The target is a bacterial trans-aconitate 2-methyltransferase.

Target sequence: MLLDRTLGDTAAMLGIVVDEHPEAARVIALYDRHAAAWSRDRGDRLIERAWLDRFVASLPGQRRTVLDVGCGTAVPIGQYLIEQGCHVHGVDSSSAMIAMRAARFPEHRWDVADMRALSLHRQFDGIIAWDSLFHLSAHDQRRMFPTLSRHAAPGAVLLFNSGPSAGEQIGSYQGEPLYHASLDESEYRDLLGDNGFDVIAHAVTDPTCGQRTIWLAQQA

Starting minibinder: SEEVRRLLEEAREVFAERAEEIRREFPDFSEFEAFEELLFEETDDPEEQARILRGFIRWLRRR

Predicted starting complex, target first:
Amino acid sequence: MLLDRTLGDTAAMLGIVVDEHPEAARVIALYDRHAAAWSRDRGDRLIERAWLDRFVASLPGQRRTVLDVGCGTAVPIGQYLIEQGCHVHGVDSSSAMIAMRAARFPEHRWDVADMRALSLHRQFDGIIAWDSLFHLSAHDQRRMFPTLSRHAAPGAVLLFNSGPSAGEQIGSYQGEPLYHASLDESEYRDLLGDNGFDVIAHAVTDPTCGQRTIWLAQQA
Amino acid sequence: SEEVRRLLEEAREVFAERAEEIRREFPDFSEFEAFEELLFEETDDPEEQARILRGFIRWLRRR
Repeated sequence: MLLDRTLGDTAAMLGIVVDEHPEAARVIALYDRHAAAWSRDRGDRLIERAWLDRFVASLPGQRRTVLDVGCGTAVPIGQYLIEQGCHVHGVDSSSAMIAMRAARFPEHRWDVADMRALSLHRQFDGIIAWDSLFHLSAHDQRRMFPTLSRHAAPGAVLLFNSGPSAGEQIGSYQGEPLYHASLDESEYRDLLGDNGFDVIAHAVTDPTCGQRTIWLAQQA
Repeated sequence: SEEVRRLLEEAREVFAERAEEIRREFPDFSEFEAFEELLFEETDDPEEQARILRGFIRWLRRR
């Protein structure tokens, strides 16, 4: 499901100034209230497979430990990684989604956490933030890169997606506002480089992956 | 199936017994029905549903 800028447009038509931070703070509760609907909308088709295969192939060493940030919004991603032999530690703000993951995959680790304050005291061979990072404000997204770097083992691979261009949008999901923000490409490249990640691959509006803008990077 | 129905009843009871601890630890997880809906979206296979429910009961009891 692509984000929709209709709510932002409607607010502007009514003369309402949309505060970029209040709707970002509400994303956690929104996904909790609509977890079943999101699960239905996501389905079980894995269009991300090619990118996930490249991510797995790039993992350093033999451990295959992977941090899945916002694992509830990218439900089939964690399952696929487990099937590929990865040892997954998933975090999400949705308690119901974490309970489902923990019940289904008890040999893996699942924690309810706010990614903005993430401190697991672990480093991982891979980090995925799929359909999750762009729900943070621009300010919080910038702060995530040092946080992700602190959780990266030597040679760690990072996979995430963003919007195609800088901006803020408030879409709608299940009749409620859904915040979205993106930085421009040069700023993501600066954040990655400043935190020790070299970009391996980048696709803008990839037609083979649901028009997602995708970043694959690896720590030197 | 009859096993899934029995396990749902058990899971609901354990959830209710632990409701205050769950609400304190997981404030956004207030209703058992949220998990139940996710379970039926996750799979339609009764054996898998039963396996997940046993895992959920264990998870609840560890909290």

All structures and binding outcomes here come from calculation, and none has been measured.

## Round 1: Glu42

What does E42N do in the binder's second helix?

Prediction: A large loss. Binder Glu42 lies against target Met100 and forms salt bridges with Arg101 and Arg104. Neutral asparagine gives up that charge pairing, which may be why the variant has no reliable placement. The starting design remains the reference.

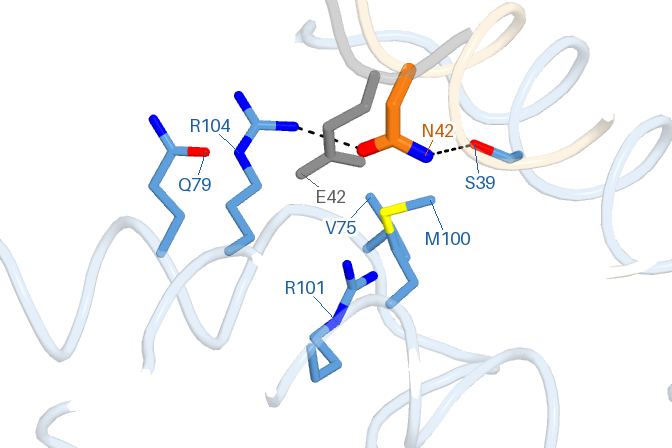
E42N near target Met100, Arg101 and Arg104, with the old side chain gray, the new one orange and target residues blue. Only one of the repeated predictions is pictured each time, with dashes for its possible hydrogen bonds; the text counts only contacts that most of the models share.

## Round 2: Three nonpolar residues and an arginine

How does F26L/F35N/L38F/R51A fare?

Prediction: It is strongly disfavored, and its position is uncertain. In the reference, binder Phe26 touches target Val112, Phe35 covers Ala99, Met100 and Ala103, Leu38 meets Ala36 and Ala96, and Arg51 hydrogen-bonds to Arg104's backbone. Polar asparagine seems ill suited to Phe35's greasy patch, but any of the four mutations could contribute.

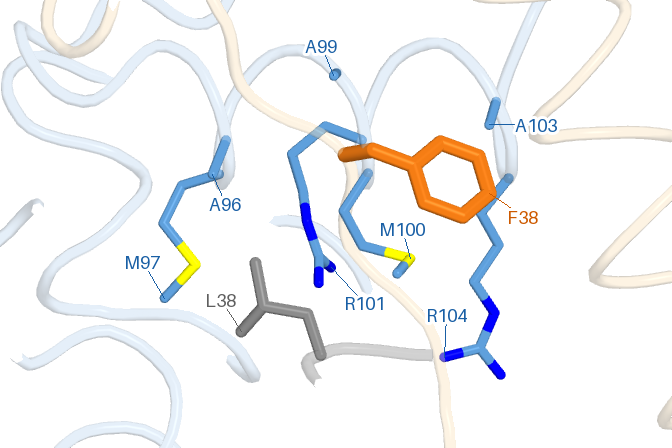
L38F, laid onto the earlier pose, near target Ala96, Met97 and Met100.

## Round 3: The loop and two helices

What follows from P27G/S30P/E41L/G55E?

Prediction: Much weaker binding, with no dependable pose. Leucine cannot keep binder Glu41's salt bridge to target Arg40, and glutamate adds bulk and charge where Gly55 grazes target Ala103. The binder's Pro27 and Ser30 make no lasting contact, though moving a proline could reshape their loop.

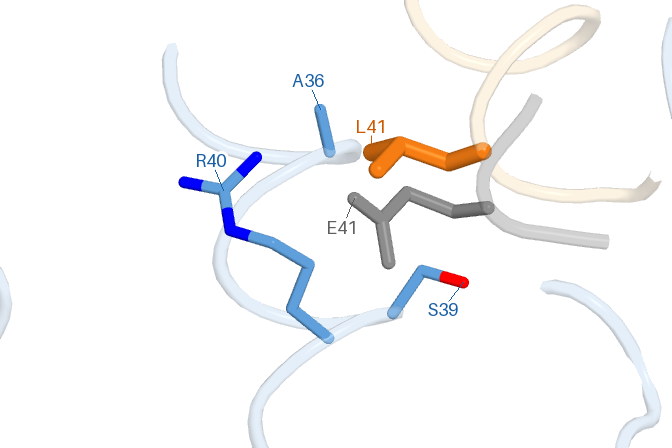
E41L beside target Ala36, Ser39 and Arg40.

## Round 4: Four aromatics

What happens with E37F/E41Y/E48W/I52W?

Prediction: The calculation strongly disfavors it and cannot settle on a pose. Binder Glu41 and Glu48 give up the charges that pair with target Arg40 and Arg104. Large rings also replace Glu37, beside target Ala36, and Ile52, against Met100 and Arg104. Lost salt bridges and crowding are both plausible causes.

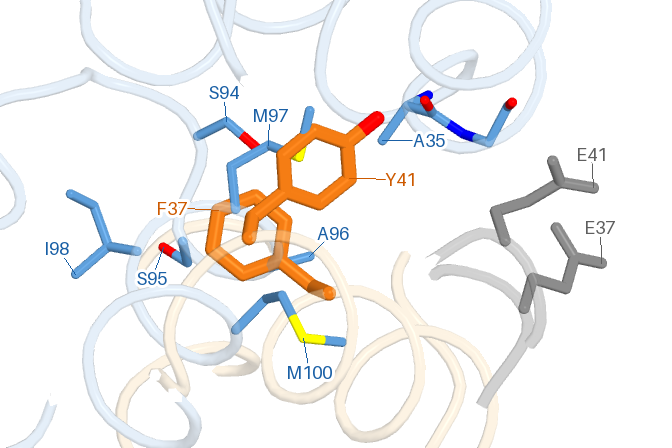
E41Y and E37F, laid onto the earlier pose, with target Ala35, Ala36 and Ala96.

## Round 5: Gly55

What is the effect of G55F in the binder's third helix?

Prediction: Binding is expected to be far weaker. Binder Gly55 only brushes target Ala103, yet phenylalanine leaves the complex poorly defined. The helix probably passes too close to the target to fit a ring, so a light contact need not mean spare room.

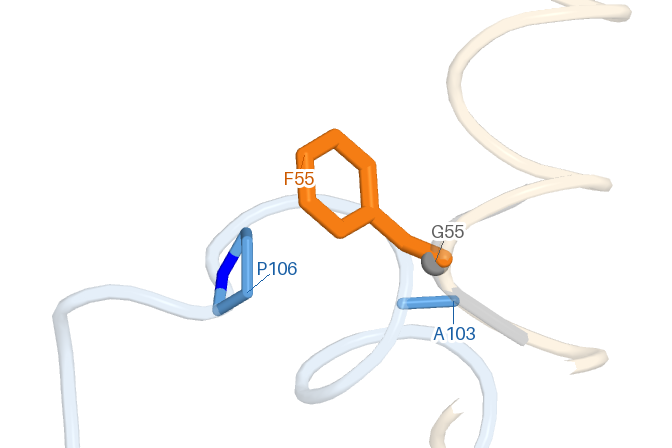
G55F near target Ala103 and Pro106.

## Round 6: Ala34

How does A34F compare with the reference?

Prediction: It is predicted to bind more weakly. Binder Ala34, in the second helix, just reaches target Ala96. Phenylalanine offers more nonpolar surface, but no trustworthy pose emerges, perhaps because the ring disturbs the fit.

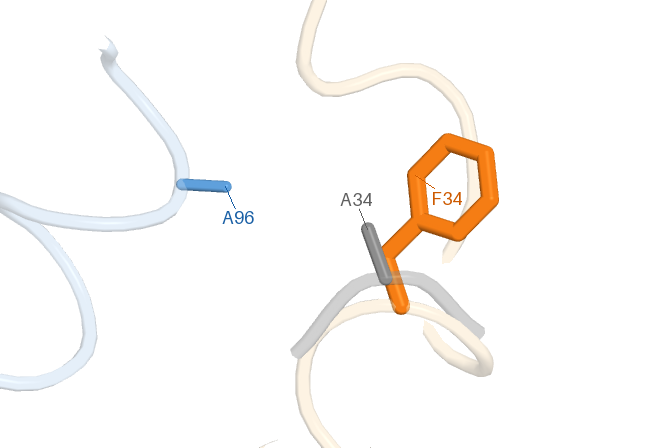
A34F next to target Ala96.

## Round 7: A ring at position 42

What does E42Y bring?

Prediction: A large loss, with the binder's placement in doubt. Tyrosine could in principle cover target Met100, but cannot replace binder Glu42's salt bridges to Arg101 and Arg104. Together with round 1, this suggests that the starting pose relies on the charge.

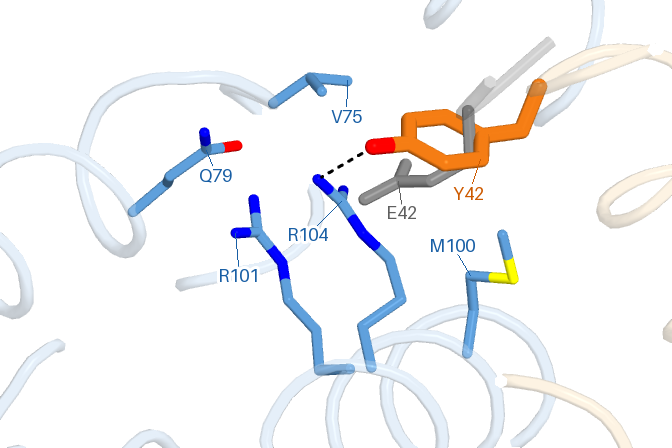
E42Y among target Met100, Arg101 and Arg104.

## Round 8: Asp28

What comes of D28L in the binder's loop?

Prediction: The mutation is disfavored. Binder Asp28 sits near the like-charged target Asp32; leucine removes that repulsion and rests against Asp32 instead. Binder Leu38 also trades target Met97 for Met100. These contacts do not clearly explain the loss, though a greasy side chain is a poor partner for a carboxylate.

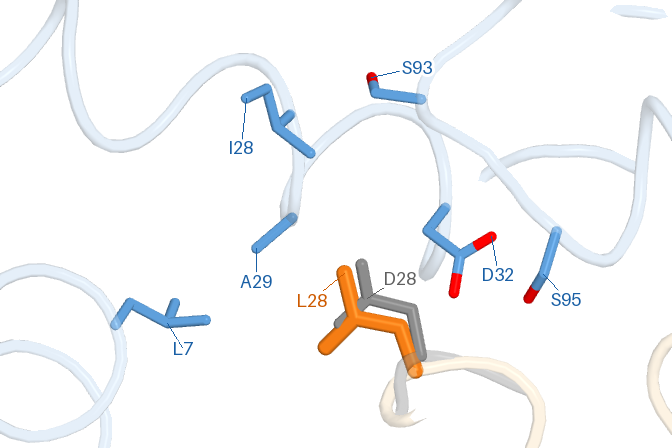
D28L near target Asp32, Ser93 and Ser95.

## Round 9: Three charged residues

Where does D28N/E48Y/R58N lead?

Prediction: To much weaker binding and an unresolved pose. Asparagine neutralizes binder Asp28 near target Asp32, but tyrosine removes Glu48's salt bridge to target Arg104. Binder Arg58 only skims target Pro106. The missing bridge is a reasonable suspect, although it is not tested alone.

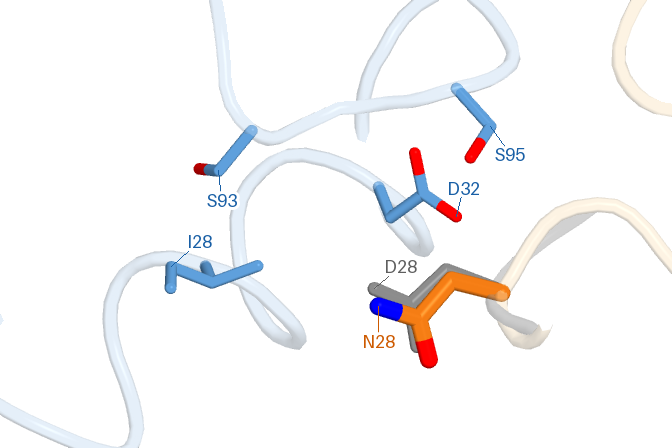
D28N near target Asp32, Ser93 and Ser95.

## Round 10: Phe29 and the third helix

How is F29H/I52W/G55V/W59L judged?

Prediction: It is heavily disfavored, and cannot be placed reliably. Binder Phe29 and Trp59 both cover target Ala99, and their replacements offer less nonpolar surface. Meanwhile Ile52, against target Met100, and Gly55, near Ala103, both grow. The combination may leave gaps in some places while crowding others.

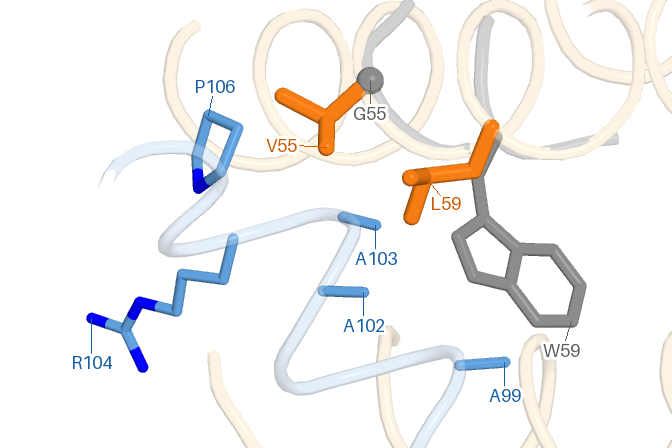
W59L and G55V, laid onto the earlier pose, with target Ala99, Ala102 and Ala103.

## Round 11: Around the target's Met100

What does F29Y/F35M/L39W/E42I do?

Prediction: A large loss, without a credible pose. Binder Phe29 gains a hydroxyl near target Ala96 and Ala99. Around target Met100, binder Phe35 loses its ring, the lightly touching Leu39 grows, and Glu42 loses its charge. That last change echoes rounds 1 and 7, but the causes cannot be separated.

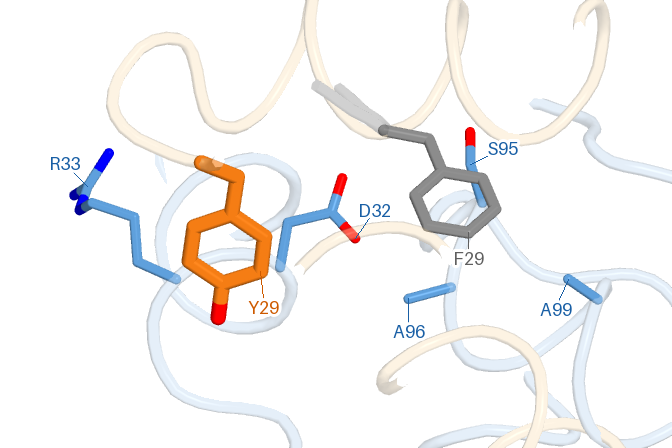
F29Y, laid onto the earlier pose, near target Ser95, Ala96 and Ala99.

## Round 12: Positions 30, 42 and 52

What happens with S30I/E42N/I52L?

Prediction: This variant is predicted to bind more tightly and becomes the reference. Binder Ser30 had no lasting contact, whereas Ile30 nestles against target Ser95 and Ala96 and makes a backbone hydrogen bond to Ser95. Asn42 keeps target Met100 but loses both salt bridges. Leu52 lies against Ala103 and Arg104, where isoleucine met Met100 and Arg104.

The pose shifts, bringing binder Leu38 onto target Met100, Phe56 onto Ala103 and Arg58 onto Pro106, and parting binder Asp28 from target Asp32. Since E42N alone is a large predicted loss, its companions apparently compensate or change what position 42 needs. Neither can be credited individually.

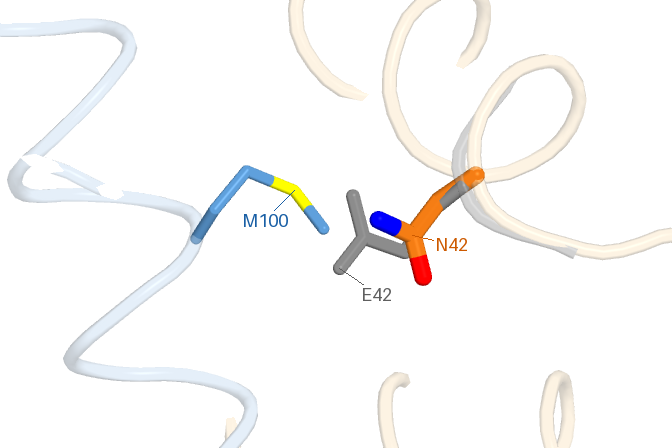
E42N beside target Met100, with the old binder laid onto the new pose.

## Round 13: Leu38

How does L38F fare on this reference?

Prediction: Binding is computed to be far weaker. Phenylalanine keeps binder Leu38's contacts with target Ala96 and Met100 and adds Ala35 and Ala36. Binder Phe26 and Trp59 also reach target Ala113 and Ile98, respectively. The added contacts do not explain the loss; the ring may strain a site that leucine already fills.

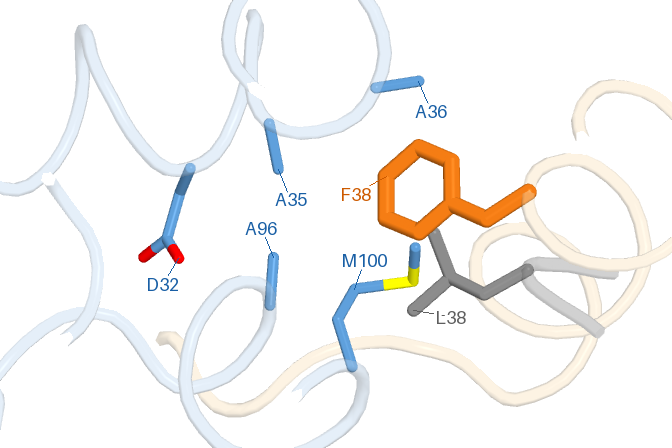
L38F among target Ala35, Ala36, Ala96 and Met100.

## Round 14: A charge at position 34

What is the outcome of A34E?

Prediction: A gain, and the mutation joins the reference. In this pose neither alanine nor glutamate at binder position 34 keeps contact with the target, so contacts offer no explanation. Glutamate may simply suit an exposed spot on the helix.

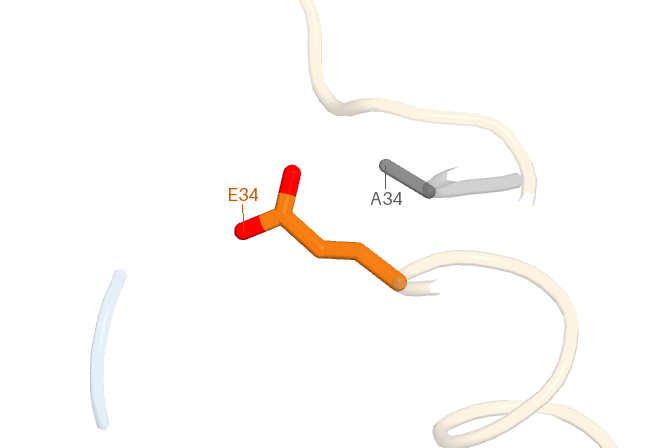
A34E, with no target residue close enough to be drawn.

## Round 15: Positions 30, 55 and 58

What follows from I30P/G55R/R58E?

Prediction: The calculation strongly disfavors it and finds no firm pose. Proline lacks a backbone NH, which could cost binder Ile30 its hydrogen bond to target Ser95. Arginine adds bulk where Gly55 approaches target Ala102, Ala103 and Pro106. Reversing Arg58's charge turns a salt bridge with target Glu107 into likely repulsion.

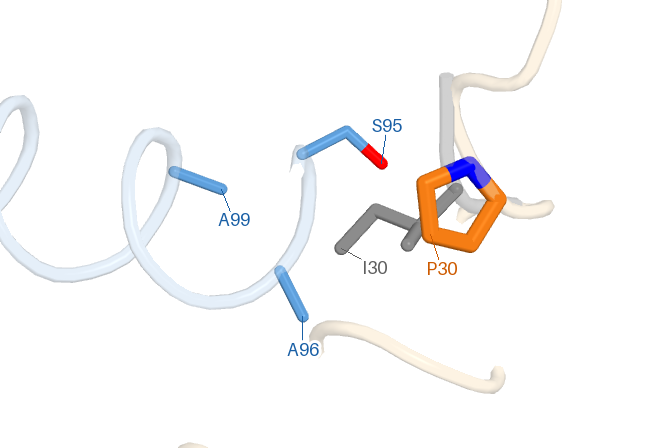
I30P, laid onto the earlier pose, near target Ser95, Ala96 and Ala99.

## Round 16: The first helix

What does F15Y/R18H/E21D/I22L do?

Prediction: It is favored, and all four mutations carry forward. None of these binder positions holds a target contact before or after. Elsewhere, binder Phe56 loses target Ala99, and Arg63 loses a salt bridge to target Asp111. The gain is not evident from contacts and may arise within the binder's fold.

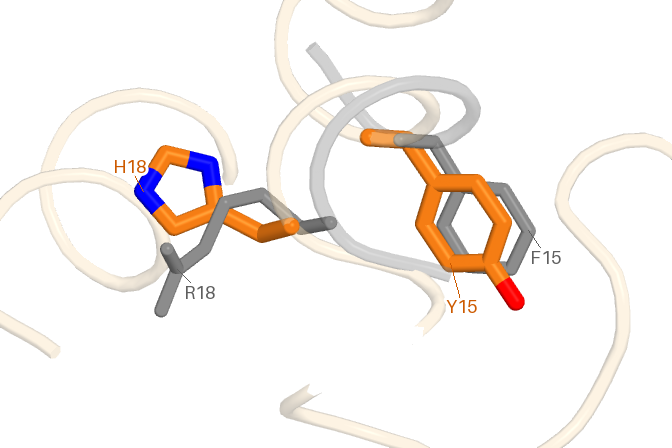
F15Y and R18H, with no target residue near enough to be drawn.

## Round 17: Positions 26, 28 and 55

How does F26W/D28T/G55W compare?

Prediction: Far weaker binding is expected, and the pose is unreliable. Binder Phe26 rests on target Asp111 and Val112, and Asp28 makes a backbone hydrogen bond to Ser95. Either mutation could disturb the loop, while tryptophan at position 55 may crowd target Ala103, as suspected for phenylalanine in round 5.

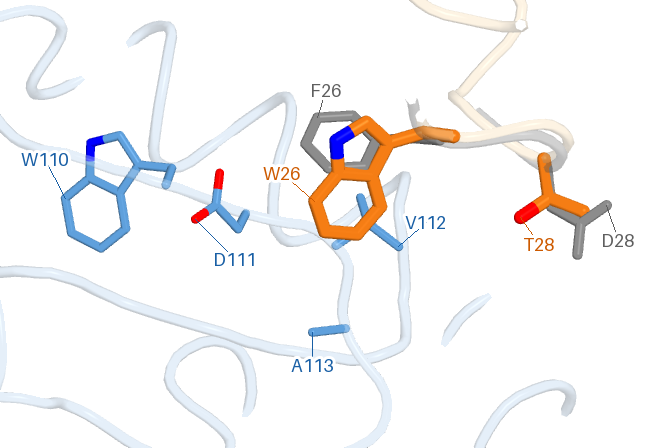
F26W and D28T, laid onto the earlier pose, near target Asp111 and Val112.

## Round 18: Positions 29, 41 and 52

What comes of F29Q/E41D/L52V?

Prediction: A large loss, with no convincing placement. Polar glutamine replaces binder Phe29's ring against target Ser95, Ala99 and Val112. Shorter side chains may also pull position 41 from target Ala36 and position 52 from Ala103 and Arg104. Each could thin the packing.

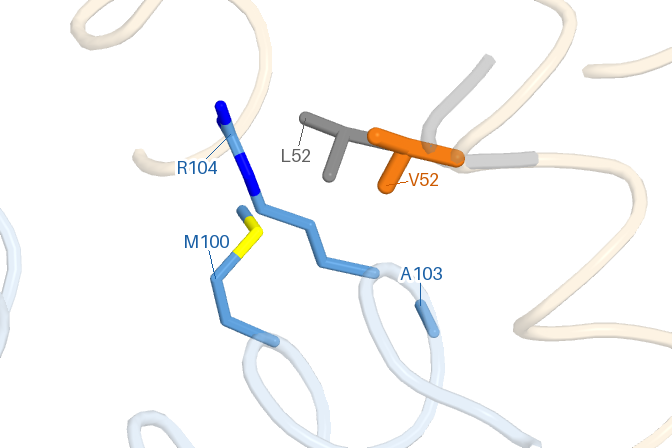
L52V near target Met100, Ala103 and Arg104.

## What the target wants

The best design is the reference from round 16, carrying F15Y/R18H/E21D/I22L/S30I/A34E/E42N/I52L. It is predicted to bind much more tightly than the start, with a confidently modelled interface.

Final minibinder: SEEVRRLLEEAREVYAEHAEDLRREFPDFIEFEEFEELLFENTDDPEEQARLLRGFIRWLRRR

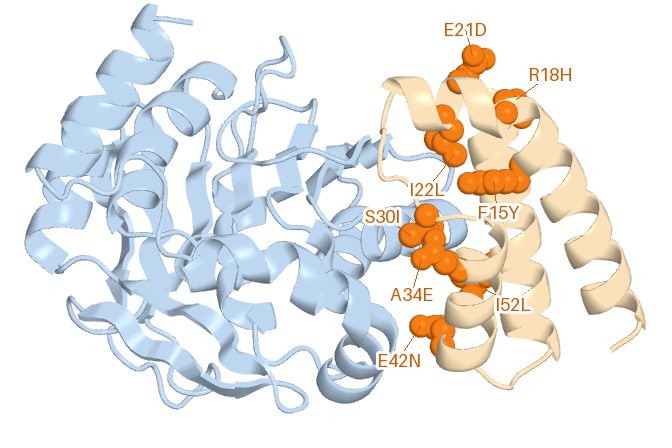
The final complex, with the target pale blue, the binder pale orange and side chains that differ from the start as orange spheres.

The predictions favor nonpolar cover for the target's alanine-rich helix from Ser95 to Arg104. The binder supplies aromatic Phe29, Phe35, Phe56 and Trp59 and aliphatic Ile30, Leu38 and Leu52, while Phe26 reaches target Val112. Most of this rests on modelled contacts and combined mutations.

Polar contacts line the edges. Binder Asp28 and Ile30 make backbone hydrogen bonds with target Ser95. Target Arg104 receives a salt bridge from Glu48 and hydrogen bonds from Asn42 and Arg51, and binder Arg62 bonds to target Pro106's backbone. Position 42 depends on context: the calculation favors glutamate in the starting pose and accepts asparagine alongside Ile30 and Leu52.

The predictions favor keeping Gly55 and, at position 34, glutamate on the shifted pose. They argue against phenylalanine at 34, 38 or 55 and leucine at 28, each disfavored alone, even where it adds contacts.